Minibinder design against a Comamonadaceae S24/S26 peptidase domain

A phenylalanine on an exposed strand sits at the centre of the binding site on this target, a Peptidase S24/S26A/S26B/S26C domain-containing protein from Comamonadaceae. All structures and binding effects here are computed and still need testing at the bench.

Target sequence: MVMIPTTVPVNRYTFALRVQGDSMEPRFTEGMLLIVEPELDPQPGDYVIVKNGSEETTFKQLIKDGADWYLKPLNPRYPIRALGKDTIVGVVRGVTEQFR

Starting binder, 92 residues: GKKKAEVNVYLIKEEKPKDELFGIPAGIYELDELEKIIDEQIEKSEDEEKEILKKLKELLKIAEENGGEFVNITVKDENGEELLMRIRFIED

This is the structural model for those sequences.
């Protein structure tokens, strides 16, 4: 099998995660399904999945302030934190919701 | 209970099923069984295939730990045709 690059965006991987906790309320509530694309280039304002050095996964909004990057929970009860050395796993491109 | 995963492989344009991709057969697996198969294929593979399989393993672990529904991989063959492997988590 031969891989032939094209001029189209890289979208080789797509995966789906569930929102856990309330740090991204009110926009995202627990149990919502997030569609994530690891190869999208993150931009300021994107929603991202991030992995820290302890293999913990978090869901936040990516913010740029000057030359520095931050992870912003949409729920104001939670603190904004620097991206630091954490790894962006992918960009959230969509969400689905179950109403039971 | 143990989670299971269903592996499907398709030629995307025709939605034509394929038996396997990267040495991973289509089928339903216990999740730990599938992980072993992926590890074996990583060991046997080289270059781009190895990197894709390593990424697949990483994404599967993240999805499993976070209530995930699926992981999809799209690749192109030598004719430019796209192949899709979809690994879907199954709950009993």
């Amino acid at each position: 099998m031969v891989m032939i690059p094209t001029t189209v965006p890289v979208n080789r991987y797509t995966f789906a995660l569930r929102v856990q906790g309330d740090s991204m309320e009110p926009r995202f509530t627990e149990g919502m399904l997030l569609i994530v694309e690891p190869e999208l280039d993150p931009q300021p304002g994107d929603y991202v999945i991030v992995k820290n050095g302890s293999e913990e996964t978090t869901f936040k909004q990516l913010i740029k302030d000057g030359a520095d990057w931050y992870l912003k929970p949409l729920n104001p009860r939670y603190p904004i934190r620097a991206l630091g050395k954490d790894t962006i796993v992918g960009v959230v491109r969509g969400v689905t919701e179950q109403f039971r | 209970g143990k989670k299971k995963a269903e592996v499907n492989v398709y030629l995307i344009k025709e939605e034509k099923p394929k038996d396997e991709l990267f040495g991973i057969p289509a089928g339903i697996y216990e999740l730990d069984e599938l992980e072993k198969i992926i590890d074996e294929q990583i060991e046997k593979s080289e270059d781009e295939e190895k990197e894709i399989l390593k990424k697949l393993k990483e994404l599967l672990k993240i999805a499993e730990e976070n209530g995930g529904e699926f992981v999809n991989i799209t690749v192109k063959d030598e004719n430019g045709e796209e192949l899709l492997m979809r690994i879907r988590f199954i709950e009993d």

In the starting model, binder strand 4 (Glu69 to Thr74) pairs with the backbone of target Arg12, Thr14 and Ala16. Binder helix 2 lies alongside, covering target Tyr13, Phe15, Pro38 and Val89. The loop joining helix to strand meets target Leu17 and Arg18.

Design 1. K55G removes a helix 2 lysine that rests against target Tyr13. Applied to the starting binder, it is predicted to favor binding, and the variant becomes the current lead. Gly55 only grazes that tyrosine, but the binder shifts and gains hydrogen bonds to target Tyr13 and Thr57. Losing the side chain may let the helix settle into a better position.

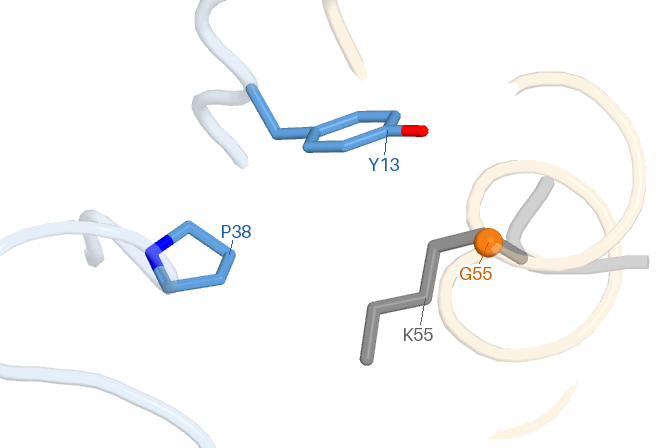
K55G is shown with the old side chain in gray, the new residue in orange, and target Tyr13 and Pro38 in blue. Only one of the repeated predictions is pictured each time, with dashes for its possible hydrogen bonds; the text follows the consensus of the predictions, so the two can differ.

Design 2. F70H replaces a strand 4 ring that contacts target Phe15, Ala16 and Ile35. In silico, affinity falls sharply relative to the current lead. No reliable pose emerges, though the more polar histidine is probably a poor match for this nonpolar patch.

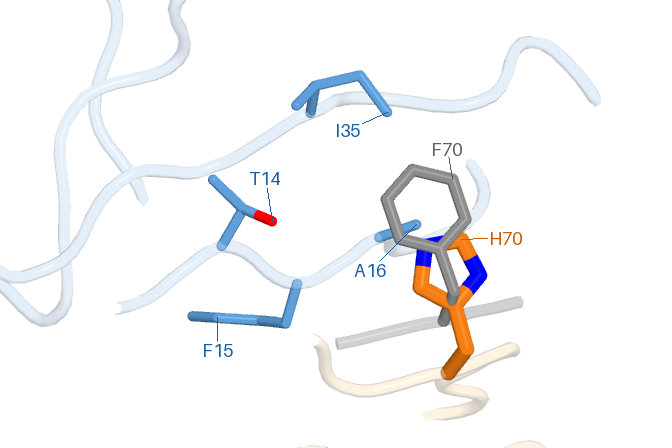
F70H is shown with target Thr14, Phe15, Ala16 and Ile35.

Design 3. G1S+I52T+A63V+N72R changes four positions. Gly1 has no stable contact, Ile52 makes a backbone hydrogen bond to target Tyr13, Ala63 brushes target Leu17, and Asn72 pairs with the backbone of target Thr14. The variant is predicted to perform better and becomes the current lead. Thr52 adds a hydrogen bond to target Arg12, Val63 fits against target Phe15 and Leu17, and Arg72 lies across target Thr14. Any of these could contribute.

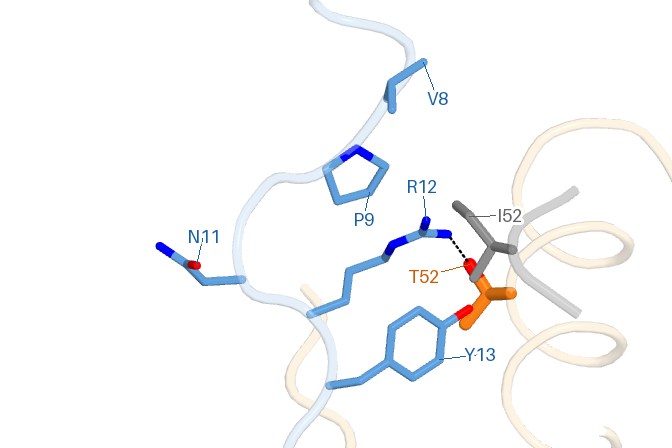
I52T is shown with target Asn11, Arg12 and Tyr13.

Design 4. E69I replaces a strand 4 glutamate that touches target Leu33 and forms a salt bridge with target Arg18. Given this mutation, the binder is expected to bind about as well as before, and the lead is unchanged. Ile69 contacts target Ala16, Arg18 and Leu33, so added nonpolar contact may offset the lost charge pair.

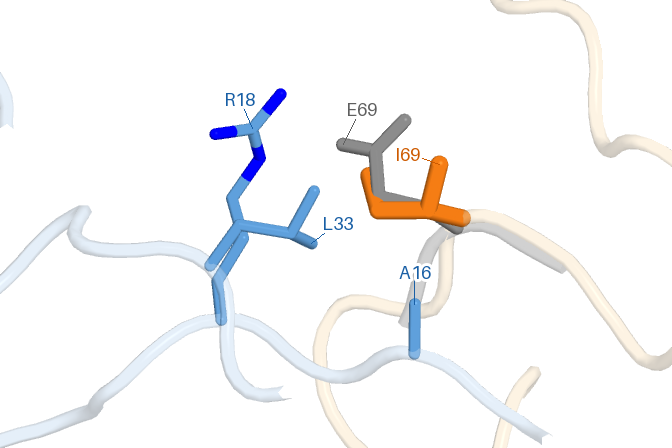
E69I is shown with target Ala16, Arg18 and Leu33.

Design 5. L56S+E58V alters helix 2, where Leu56 skims target Tyr13 and Glu58 forms a salt bridge with target Lys51. The pair is predicted to strongly disfavor binding, and the binder cannot be placed with confidence. Serine may weaken the binder's own packing, and valine removes a charge and is less suited to a helix, but the effects cannot be separated.

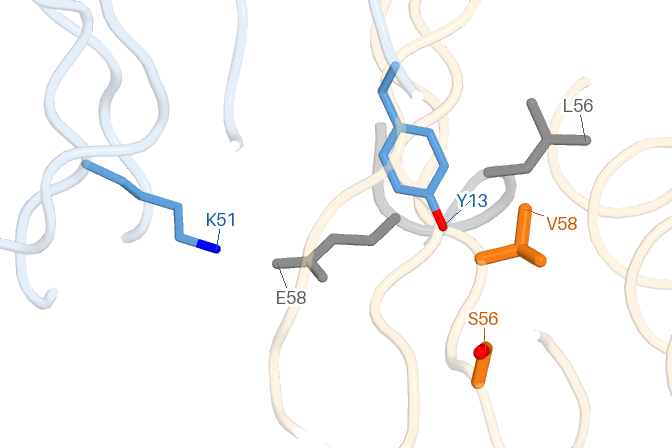
L56S+E58V is laid onto the earlier pose beside target Tyr13 and Lys51.

Design 6. G67P changes a loop glycine in light contact with target Arg18 and Gln20. Computed affinity drops far below that of the current lead, with no dependable pose. Proline restricts the backbone and lacks an amide hydrogen, so it may prevent the turn into strand 4.

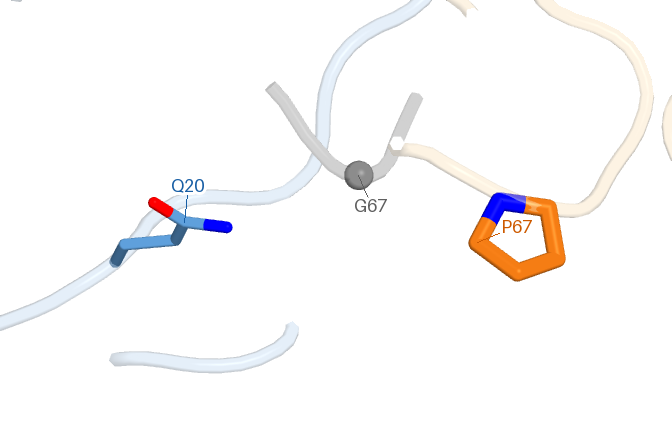
G67P is laid onto the earlier pose beside target Gln20.

Design 7. I62Q+R72S replaces a helix isoleucine against target Val89 and the strand arginine against target Thr14. The variant is predicted to perform much worse than the current lead. Gln62 hydrogen-bonds to target Lys51, while Ser72 keeps only the backbone pairing. The binder shifts, losing its salt bridge to that lysine and its packing against target Leu17. Reduced nonpolar contact at both positions is a plausible cause.

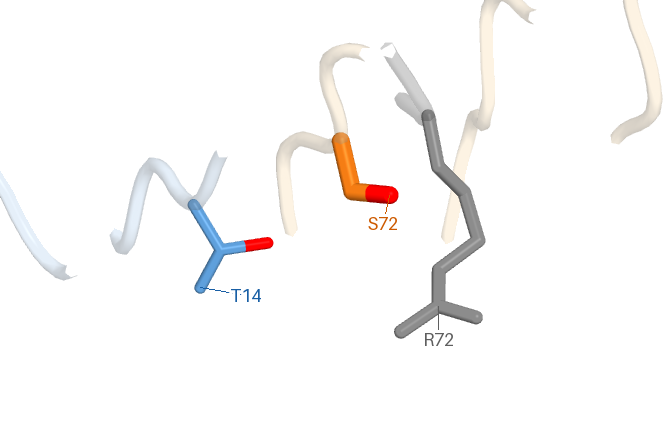
R72S is shown with target Thr14.

Design 8. R72N restores the original asparagine in place of the arginine lying across target Thr14. With this mutation, the binder is predicted to bind worse than the current lead. The backbone hydrogen bond survives but the side-chain contact goes, suggesting that arginine's long aliphatic stem is useful and supplies part of the gain in design 3.

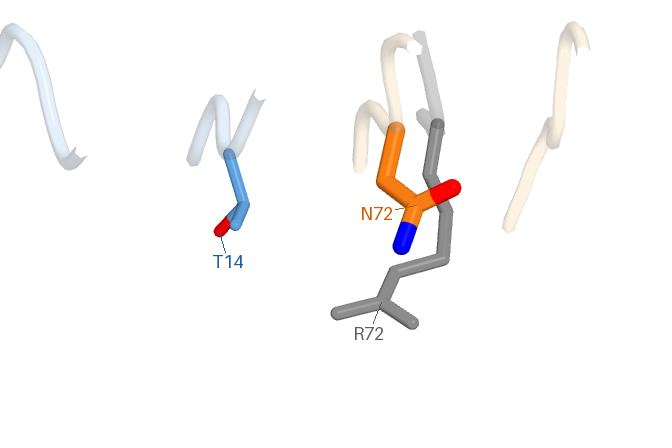
R72N is shown with target Thr14.

Design 9. N66G+R72N combines that reversion with removal of a loop asparagine that hydrogen-bonds to target Gln20 and Thr57. Applied to the current lead, the pair is expected to disfavor binding. Gly66 makes only glancing contacts, and Asn72 again keeps just its backbone bond. Since R72N alone is predicted to be unfavorable, the cost of N66G is unclear.

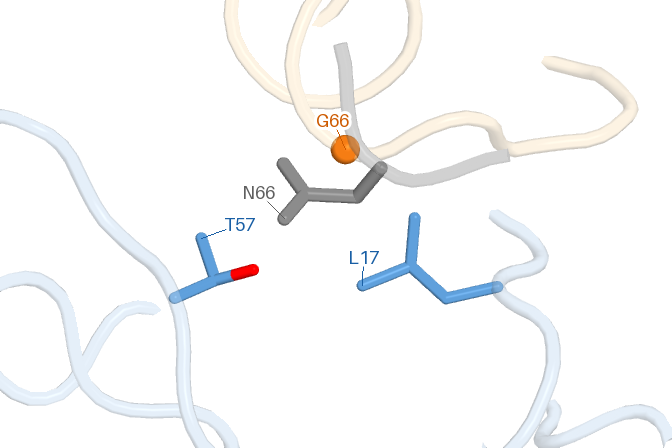
N66G is shown with target Leu17 and Thr57.

Design 10. T52V swaps the hydroxyl for a methyl group on the helix residue that hydrogen-bonds to target Arg12. In silico, affinity declines relative to the current lead. Val52 touches target Asn11 and keeps the backbone bond to target Tyr13, but loses the bond to the arginine. The two side chains are similar in shape, so the hydroxyl probably matters.

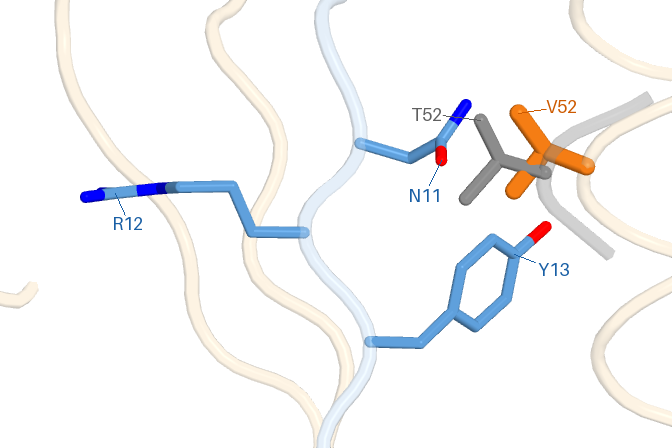
T52V is shown with target Asn11, Arg12 and Tyr13.

Design 11. T52Q+I73E changes the same threonine and a strand isoleucine that sits against target Tyr13. The modelled variant performs far worse than the current lead. Gln52 touches target Arg12 without a hydrogen bond, Glu73 stays against the tyrosine, and neighboring strand residues lose packing with target Thr14 and Phe15. Both the missing bond and a charge in a nonpolar position may hurt.

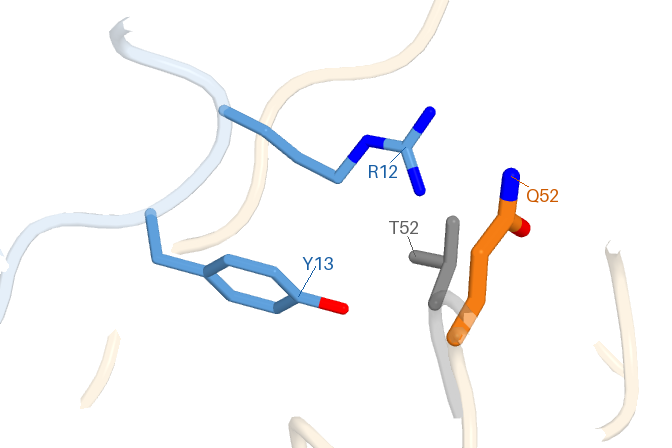
T52Q is shown with target Arg12 and Tyr13.

Design 12. E48D+F70E shortens a helix glutamate touching target Pro9 and replaces the ring against target Phe15 and Ala16. Given both mutations, the binder is expected to bind much worse, and no trustworthy pose is found. Design 2 makes loss of the phenylalanine the likelier cause, although E48D is not tested alone.

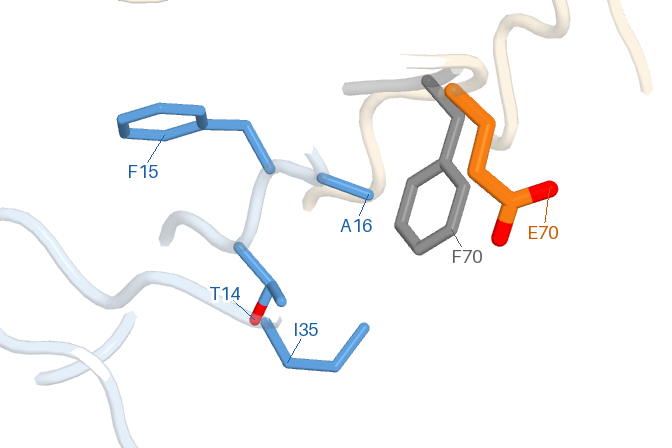
F70E is laid onto the earlier pose beside target Thr14, Phe15, Ala16 and Ile35.

Design 13. E65N+E69V replaces a loop glutamate with no stable contact and the strand glutamate paired with target Arg18. The combination is predicted to strongly favor binding and becomes the current lead. Val69 nestles against target Ala16, Arg18 and Leu33, and binder Asn66 gains hydrogen bonds to the backbone of target Glu55 and Thr57. Target Lys51 trades its salt bridge with binder Glu58 for contact with binder Ile62. Isoleucine at position 69 reaches the same residues without benefit, so valine's contacts alone do not explain the gain. Its smaller size, a loop adjustment from E65N, or both may be responsible.

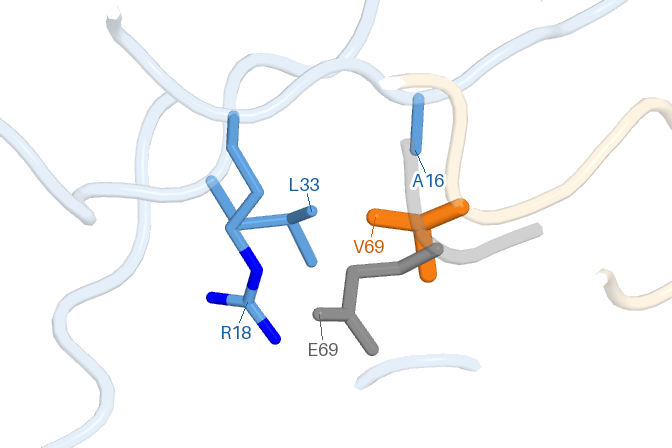
E69V is shown with target Ala16, Arg18 and Leu33.

Design 14. L59D replaces the helix leucine seated among target Tyr13, Phe15 and Pro38. Computed affinity falls steeply relative to the current lead, and the binder has no well-defined pose. Burying a carboxylate among these rings is probably too costly.

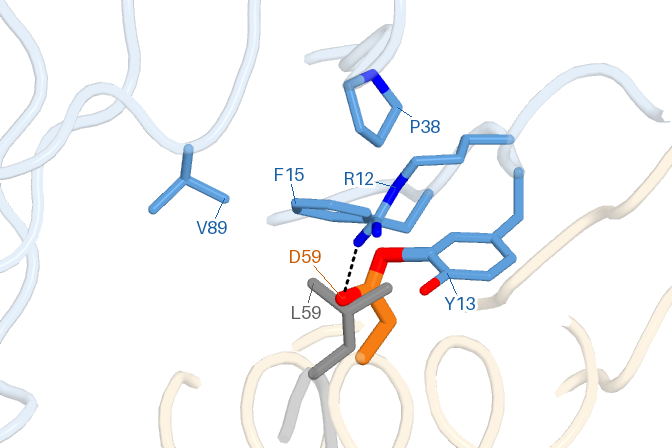
L59D is shown with target Tyr13, Phe15, Pro38 and Val89.

Design 15. I12L+V63A+G67E+R72N spans loops, helix and strand. Binder Ile12 has no stable contact, Val63 touches target Phe15 and Leu17, Gly67 bonds to the backbone of target Arg18, and Arg72 covers target Thr14. The variant is predicted to perform worse than the current lead. Glu67 adds contact with target Arg18 and Gln20, and the salt bridge to target Lys51 returns. The packing lost at positions 63 and 72 may outweigh these gains.

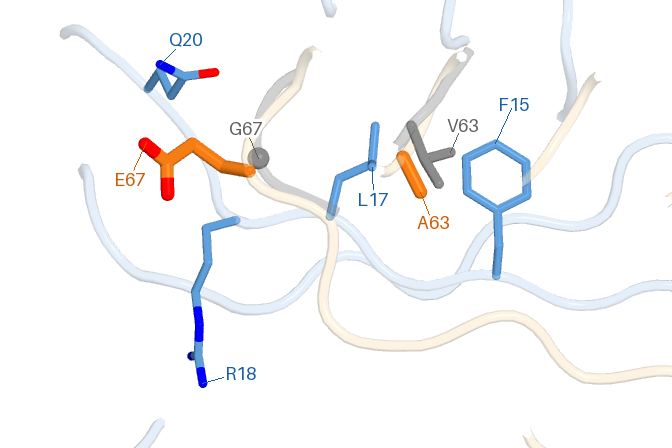
V63A+G67E is shown with target Phe15, Leu17, Arg18 and Gln20.

Design 16. E15M+G68L+R72F+L84I changes a loop glycine that grazes target Ala16 and Leu17, the arginine over target Thr14, and two residues with no stable contact. With this set, the binder is predicted to bind far worse. Without a reliable pose, contacts offer no explanation, though leucine may strain the turn at position 68.

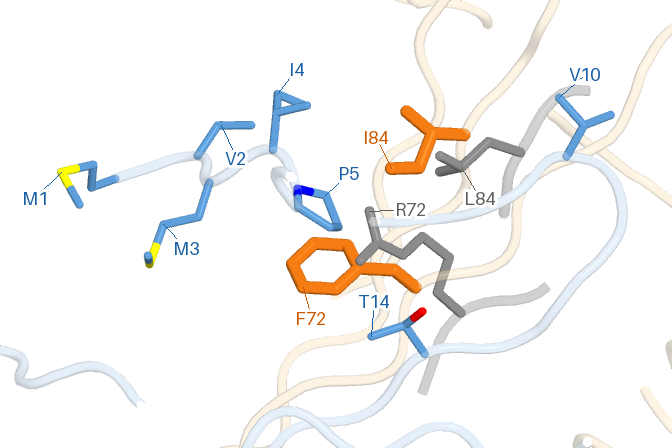
R72F+L84I is shown with target Met1 to Pro5, Val10 and Thr14.

Design 17. E15I+G55Y+I73F+R86E alters two neighbors of target Tyr13: Gly55 brushes it and Ile73 rests against it. Binder Glu15 and Arg86 have no stable contact. The set is predicted to strongly disfavor binding. Both new rings touch target Tyr13, and Tyr55 also reaches target Pro38, so lost contacts do not explain the decline. Crowding is possible and would agree with design 1.

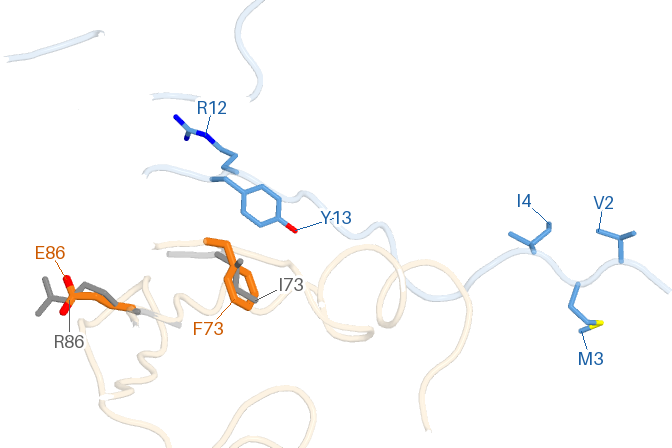
I73F+R86E is shown with target Val2 to Ile4, Arg12 and Tyr13.

The best overall is design 13, which carries G1S+I52T+K55G+A63V+E65N+E69V+N72R. It is predicted to bind far better than the starting binder, and its interface is modelled with confidence.

Final sequence: SKKKAEVNVYLIKEEKPKDELFGIPAGIYELDELEKIIDEQIEKSEDEEKETLKGLKELLKIVENNGGVFVRITVKDENGEELLMRIRFIED

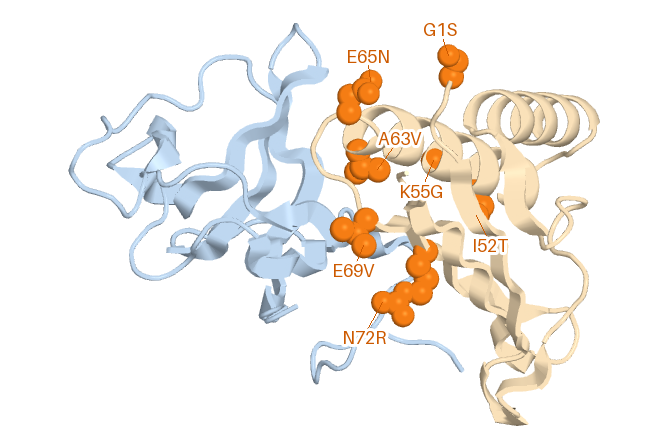
The final complex is shown with the target in pale blue, the binder in pale orange, and side chains that differ from the start as orange spheres.

The predictions favor a binder that pairs a strand with the target backbone from Arg12 to Ala16 and covers target Tyr13 and Phe15 with nonpolar side chains. Binder Leu59 and Phe70 have the clearest support, as a single polar substitution at either is predicted to be very costly. Aliphatic residues at binder positions 62, 63, 69, 71 and 73 complete this surface, although their individual contributions are less certain.

Around that core, the models prefer a small hydroxyl-bearing residue at binder position 52, glycine at 55 and the long side chain of arginine at 72. The favored loop keeps Asn66 for hydrogen bonding and glycines at 67 and 68, while salt bridges to target Arg18 and Lys51 appear dispensable. The predictions argue against polar or charged groups in the nonpolar core, against proline at 67 and, more tentatively, against bulky residues at 55 and 68.